# Editing a minibinder against a Paenibacillaceae carrier domain

The starting design is a helical minibinder of 91 residues, set against a carrier domain-containing protein from Paenibacillaceae.

Target sequence: MDEIRKQISEIVATVFRLSPEQVFAMPGDDSLAKIGMDSISCMDVVVQIEEAFGVDFYDEELLLDNLNSVDKLCGIVRKKLEPSLT

Starting design: SKVEEALAAIMEALKGKLSRRADKILRAIGAEVKGKTASQQDAILRDLKSQLEYDLARAGDDPGLQADLRLAIEVVNILIEAARADPDHNN

Folding the sequences together gives this model.
């Protein structure tokens, strides 16, 4: 089980008042617009992700097109949590 | 642009008074309008206002969310006026 995806799916479920199972069942590349995400409500998801993972999103990352699937959210979080190996 | 200047002034005036969510919403609005023409900013801001009003209507018994959304709507109204006052030209 992918822990980052699990936590992000739980956050999405909380914000949109779904069960985590409903969000897990969505394909990771499926648009979250289907559950009602828009440019504004996705900020609630972002804030909860920042708190859960101890990361900060840059202003340019706050565009809906960067945030509107579980895969996209996971990708940003994984990148922010990766240590530099150089 | 007049919109970008107005938003920056508003965020500075509200520094330390915004909830974490309200701050993020305003920053997201800034990201959407950055580098756009005033005509594009007007259209973007009108769409964001509709999204805010929809979200406010669905906020339920969440006074904190309601307050954040109402604040964002007030800011967007100011920004729409700034967009329409901008000569929509050649910045």
């Amino acid at each position: 089980m992918d822990e980052i995806r699990k936590q992000i799916s739980e956050i999405v479920a909380t914000v949109f008042r779904l069960s985590p199972e409903q969000v897990f069942a969505m394909p990771g590349d499926d648009s979250l617009a289907k559950i009602g995400m828009d440019s504004i409500s996705c900020m609630d998801v972002v804030v909860q992700i920042e708190e859960a993972f101890g990361v900060d999103f840059y202003d340019e990352e706050l565009l809906l097109d960067n945030l509107n699937s579980v895969d996209k959210l996971c990708g940003i979080v994984r990148k922010k949590l990766e240590p530099s190996l150089t | 642009s007049k919109v970008e200047e107005a938003l920056a002034a508003i965020m500075e005036a509200l520094k330390g008074k915004l909830s974490r969510r309200a701050d993020k919403i305003l920053r997201a609005i800034g990201a959407e309008v950055k580098g756009k023409t005033a005509s594009q900013q007007d259209a973007i801001l009108r769409d964001l206002k509709s999204q805010l009003e929809y979200d406010l209507a669905r906020a339920g018994d969440d006074p904190g969310l309601q307050a954040d959304l109402r604040l964002a709507i007030e800011v967007v109204n100011i920004l729409i006026e700034a967009a329409r006052a901008d000569p929509d030209h050649n910045n």

The binder's helix 2 supplies most of the interface. Its Arg20, Lys24, Ile25 and Ala28 cover a hydrophobic strip formed by the target's Ile40, Met43, Val46, Val47 and Leu62, while Ala31 and Glu32 meet target Leu63. Binder Arg20, Arg21, Lys24 and Arg27 pair with nearby acidic residues. From helix 3, Gln51, Leu52 and Asp55 face the target's Asp38 to Ile40.

All structures and binding outcomes here are computed predictions, and none has been measured. Each trial edits the working design, the best one so far.

## Trial 1: Lys24 to Glu, Ala28 to Gly

Binder Lys24 lies across target Met43, Val46, Val47 and Leu62 and forms a salt bridge with Glu50. Ala28 rests on target Met43. In this model, the edits appear to leave the binder far worse at binding, and both are dropped.

Glu24 loses Val46 and Leu62 and puts a negative charge beside Glu50, while Gly28 only grazes the target. Charge repulsion, thinner packing and glycine's low helix propensity may all contribute.

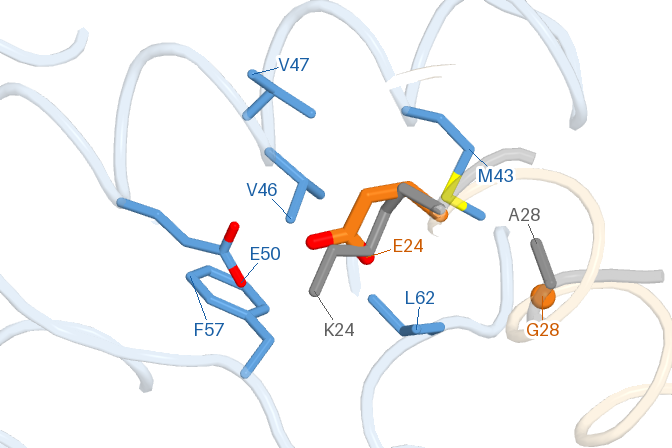
Lys24 to Glu and Ala28 to Gly near target Met43, Val47, Glu50 and Leu62, with old side chains gray, new ones orange and target residues blue. Only one of the repeated predictions is pictured each time, with dashes for its possible hydrogen bonds; the description keeps to bonds found in a majority of the models.

## Trial 2: Arg20 to Lys, Ala31 to Arg

Binder Arg20 touches target Val47 and pairs with Glu50 and Glu51, while Ala31 meets Leu63. The predicted affinity of this variant trails that of the working design, so it is set aside.

Lys20 keeps only Glu50. Arg31 shifts to target Leu62, hydrogen bonding to its backbone, and binder Arg27 loses its salt bridge to Asp59. The long arginine may disturb this edge of the interface, though neither edit is isolated here.

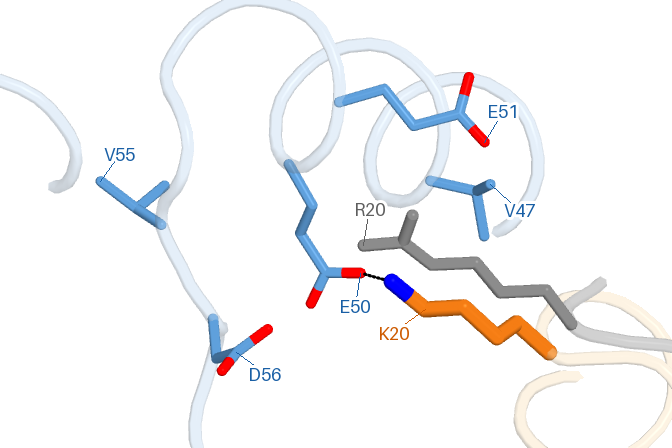
Arg20 to Lys, with target Val47, Glu50 and Glu51.

## Trial 3: Ala28 to Phe, Gln51 to His

Binder Ala28 sits on target Met43, and Gln51 touches Asp38 and hydrogen bonds to the backbone of Ser39. The variant is predicted to perform far worse than the working design and is discarded.

Phe28 reaches target Ser39 and Met43, but His51 makes no lasting contact, and binder Ala31 and Glu32 both lose Leu63. The ring at 28 may wedge the surfaces apart, although His51 could share the cost.

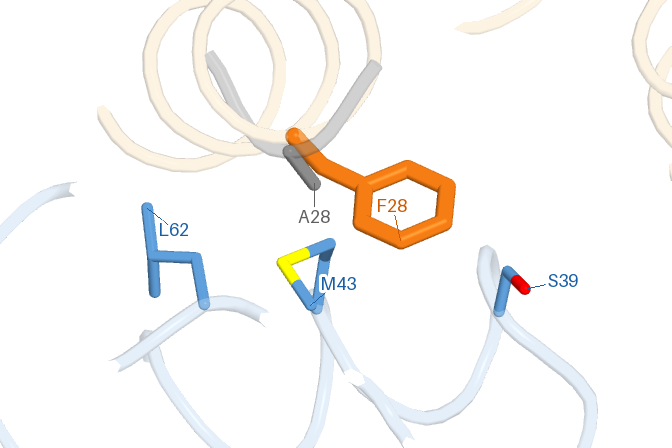
Ala28 to Phe, with target Ser39, Met43 and Leu62.

## Trial 4: Arg20 to Asn, Ala31 to Tyr

Binder Arg20 spans target Val47, Glu50 and Glu51, and Ala31 touches Leu63. What this pair does to modelled binding is reduce it sharply, and neither edit is kept.

Asn20 falls out of contact. Tyr31 still meets target Leu63, but binder Glu32 no longer does. Lost cover on Val47 or crowding around Leu63 could be responsible.

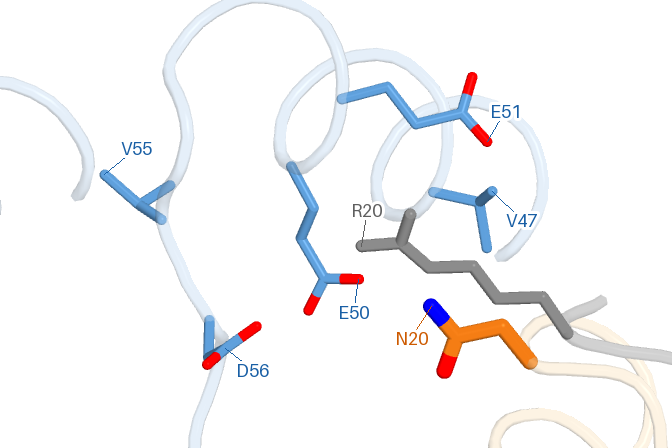
Arg20 to Asn, with target Val47, Glu50 and Glu51.

## Trial 5: Asp55 to His, Arg58 to Lys

Binder Asp55 sits close to the like-charged target Asp38, and Arg58 only brushes target Arg17. With both edits on the binder, predicted affinity increases, and this becomes the working design.

His55 hydrogen bonds to Asp38 and lies against both it and Ile40, while Lys58 stays clear of the target. Replacing repulsion with a hydrogen bond probably explains the gain, though the edits are not tested separately.

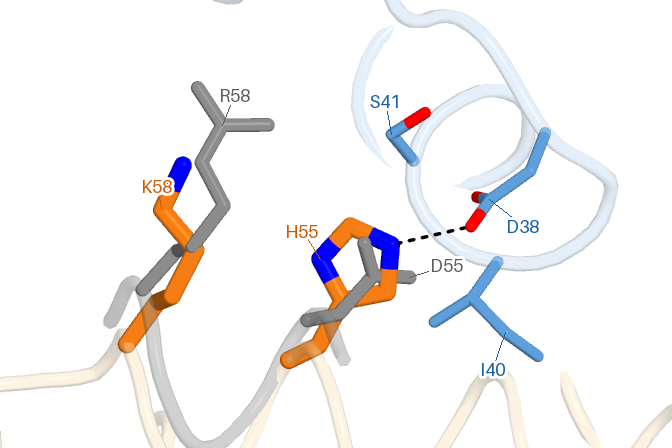
Asp55 to His and Arg58 to Lys, with target Asp38, Ile40 and Ser41.

## Trial 6: Gln51 to Thr

Binder Gln51 contacts target Asp38 and the backbone of Ser39. Predicted affinity is essentially unaltered by the edit, so Gln51 stays.

Thr51 gives up the hydrogen bond but touches Ile40 as well as Asp38. The added packing may offset the loss.

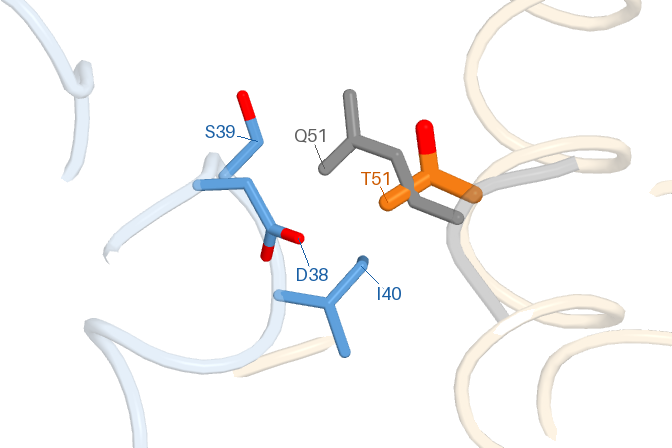
Gln51 to Thr, with target Asp38, Ser39 and Ile40.

## Trial 7: Arg20 to Lys

In the working design, binder Arg20 lies against target Val47 and Glu51 and forms a salt bridge with Glu50. In this model, lysine leaves binding no better or worse, and is not adopted.

Lys20 keeps Val47 and pairs with Glu51, so either basic side chain seems to serve. This points to Arg31 as the likelier liability in trial 2, although the background differs.

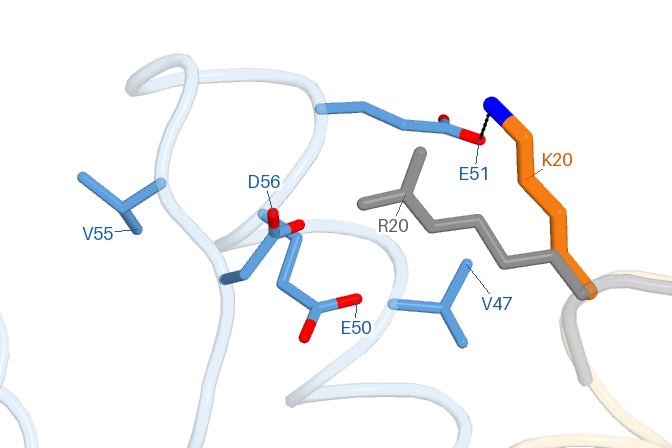
Arg20 to Lys, with target Val47, Glu50 and Glu51.

## Trial 8: Ala28 to Asn

Binder Ala28 contacts only target Met43. The predicted affinity conferred by asparagine exceeds that of the working design, and Asn28 is carried forward.

Asn28 keeps Met43 and adds a hydrogen bond to the backbone of target Leu62. Its amide seems compact enough to fit while reaching a polar partner in the loop, a bond that the side chains of alanine, glycine and phenylalanine cannot make.

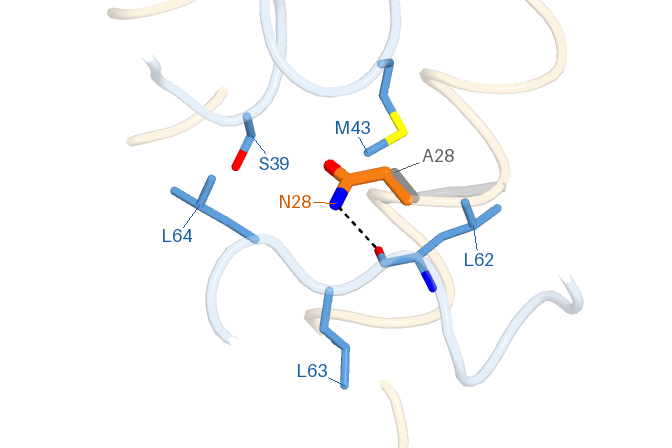
Ala28 to Asn, with target Met43, Leu62 and Leu63.

## Trial 9: Lys24 to Asn, Leu52 to Gly

Binder Lys24 covers the hydrophobic strip and pairs with target Glu50, while Leu52 rests on Ile40. The variant is predicted to perform far worse than the working design, and both edits are dropped.

Asn24 retains only a hydrogen bond to Glu50, and Gly52 scarcely reaches Ile40. Binder Ile25 also loses Ile40, and Asn28 trades its backbone bond from Leu62 to Ser39. Shortening both side chains probably uncovers too much hydrophobic surface.

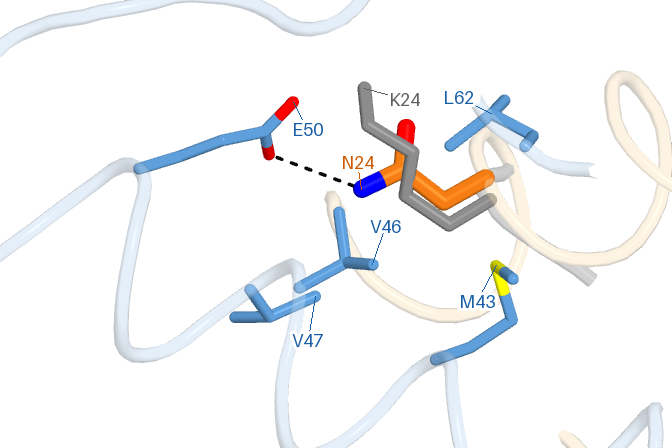
Lys24 to Asn, with target Met43, Val46, Val47, Glu50 and Leu62.

## Trial 10: Arg27 to Tyr

Binder Arg27 forms a salt bridge with target Asp59. What tyrosine does to predicted binding is reduce it, so Arg27 remains.

Tyr27 leans on target Leu62 instead, and binder Lys24 gains a hydrogen bond to the backbone of Phe57. These contacts apparently do not repay the lost charge pair.

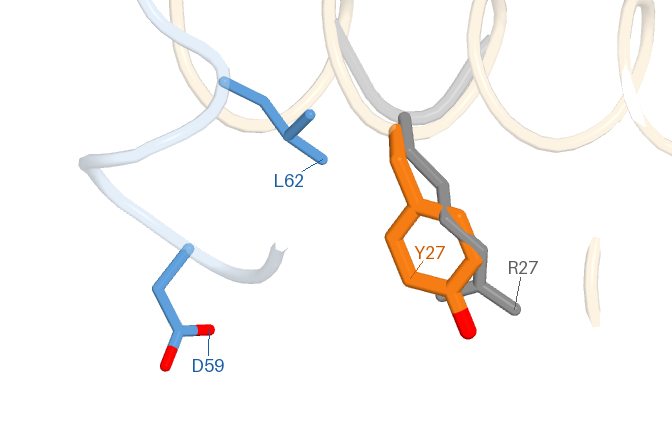
Arg27 to Tyr, with target Asp59 and Leu62.

## Trial 11: Arg20 to Val

Binder Arg20 now pairs with both target Glu50 and Glu51 and touches Val47. With valine on the binder, predicted affinity roughly matches that of the working design, which stays unchanged.

Val20 keeps only Val47. The salt bridges here therefore seem dispensable, perhaps because water competes for them, and the nonpolar contact may matter more.

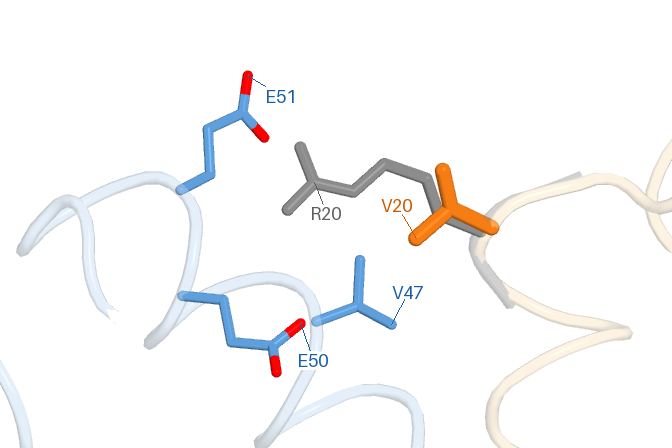
Arg20 to Val, with target Val47, Glu50 and Glu51.

## Trial 12: Arg20 to Lys

This edit of binder Arg20, which meets target Val47, Glu50 and Glu51, recurs with Asn28 in place. Predicted affinity is effectively unaltered, and arginine is retained.

Lys20 again holds Val47 and Glu51, consistent with a tolerant position.

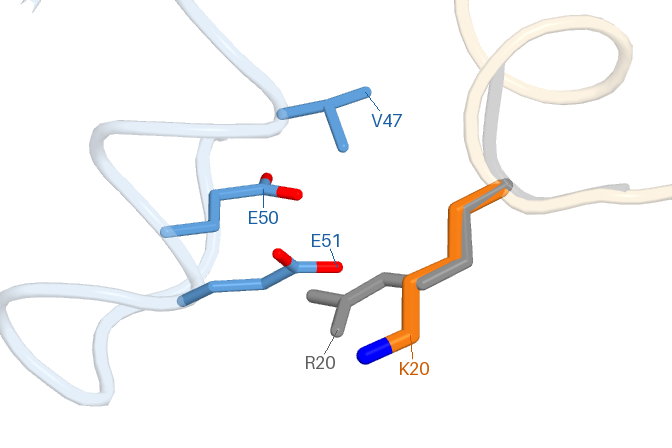
Arg20 to Lys, with target Val47, Glu50 and Glu51.

## Trial 13: Leu48 to Phe, His55 to Phe

Binder Leu48 grazes target Ser39. His55 hydrogen bonds to Asp38 and lies against Ile40 and Ser41. In this model, the edits leave the binder far worse at binding, and both are discarded.

Phe48 presses on Ser39. Phe55 keeps Ile40 and Ser41 but loses Asp38, as does binder Gln51. A nonpolar ring probably suits that carboxylate poorly, and the bulk of Phe48 may add to the cost.

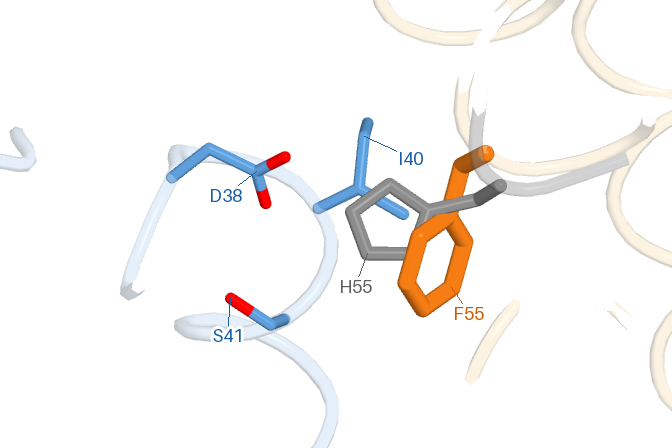
His55 to Phe, with target Asp38, Ile40 and Ser41.

## Trial 14: Gly60 to Ser, Leu65 to Lys

Neither binder Gly60, in a loop, nor Leu65, in helix 4, touches the target consistently. The variant's predicted affinity about equals that of the working design, so it is not kept.

Ser60 remains out of contact, while Lys65 and binder Arg21 both gain salt bridges to target Asp44. The contacts do not explain why this brings no benefit.

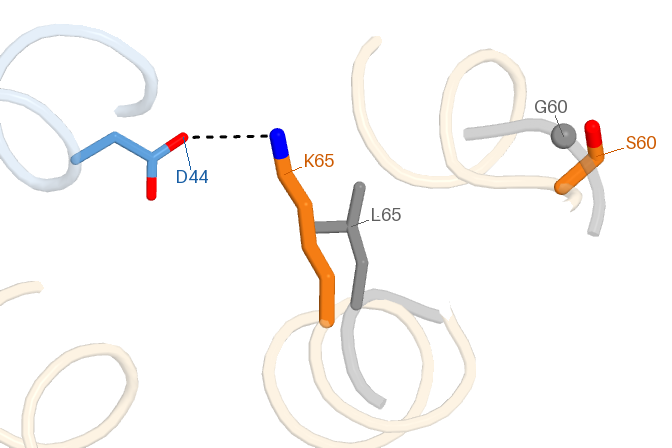
Leu65 to Lys and Gly60 to Ser, with target Asp44.

## Trial 15: Glu32 to Lys

Binder Glu32 rests on target Leu63 and, in the working design, hydrogen bonds to the backbone of Leu64. The lysine variant is predicted to perform worse, and Glu32 stays.

Lys32 keeps Leu63 but loses the hydrogen bond. The backbone there probably needs an acceptor, which lysine's side chain cannot provide.

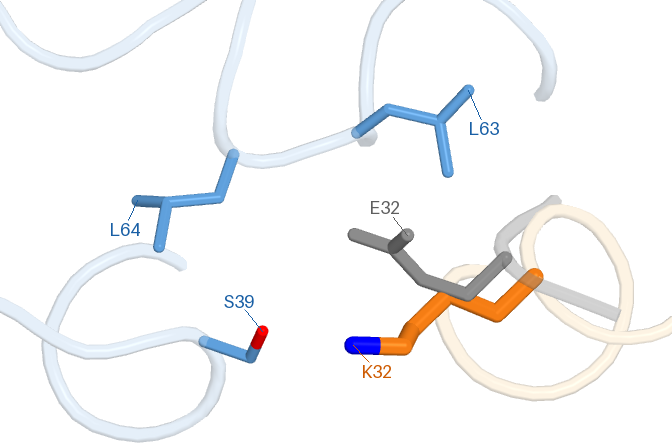
Glu32 to Lys, with target Ser39, Leu63 and Leu64.

## Trial 16: Arg20 to Lys, Ile80 to Leu

Binder Arg20 meets target Val47, Glu50 and Glu51, while Ile80 in helix 4 has no regular target partner. The pair does essentially nothing to modelled binding and is not carried forward.

Lys20 holds Val47 and Glu51, and Leu80 stays off the interface, as might be expected of conservative substitutions.

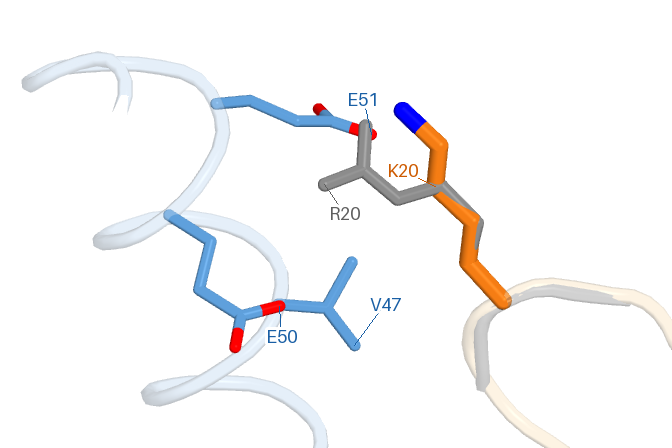
Arg20 to Lys, with target Val47, Glu50 and Glu51.

## Trial 17: Lys17 to His, Arg20 to Lys

Binder Lys17 sits in a loop without lasting target contact, and Arg20 faces target Val47, Glu50 and Glu51. With both edits, predicted affinity about matches that of the working design, which stands.

His17 finds no partner, and Lys20 again keeps Val47 and Glu51, so the interface seems to change little.

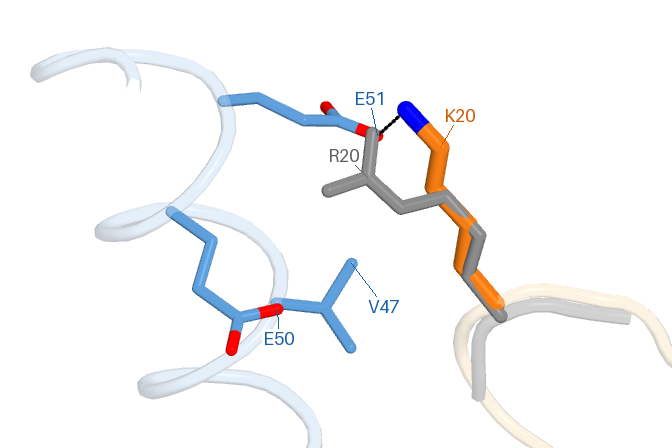
Arg20 to Lys, with target Val47, Glu50 and Glu51.

## The final design and what the target wants

The best design comes from trial 8 and carries Ala28 to Asn, Asp55 to His and Arg58 to Lys. It is predicted to bind far better than the start, with a confidently modelled interface.

Final design: SKVEEALAAIMEALKGKLSRRADKILRNIGAEVKGKTASQQDAILRDLKSQLEYHLAKAGDDPGLQADLRLAIEVVNILIEAARADPDHNN

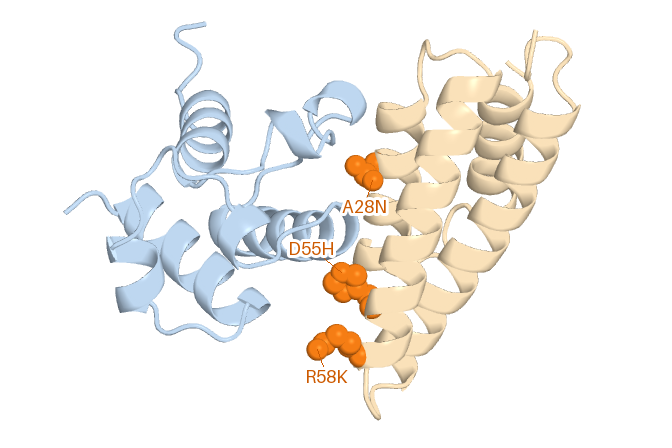
The final complex, with the target pale blue, the binder pale orange and side chains that differ from the start as orange spheres.

The predictions favor a covered hydrophobic strip with well-placed polar contacts around it. Binder Lys24 suits the center, with a long stem over target Met43, Val46, Val47 and Leu62 and a positive tip at Glu50. Binder Ile25 and Leu52 supply nonpolar cover for target Ile40.

Along the target's loop side, the predictions favor a compact amide at binder position 28 for the Leu62 backbone, an acceptor at 32 for the Leu64 backbone, and a positive charge at 27 for Asp59. Near target Asp38, they favor a hydrogen-bonding ring such as His55. Binder position 20 accepts Arg, Lys or Val, all touching Val47, and position 51 accepts Gln or Thr.

Tyr27 and Lys32 each lower predicted binding on their own. Evidence from paired edits also argues against acids facing target Asp38 or Glu50, short side chains at binder positions 24 and 52, and bulky ones at 28 and 31. Extra salt bridges to target Asp44 bring no predicted gain.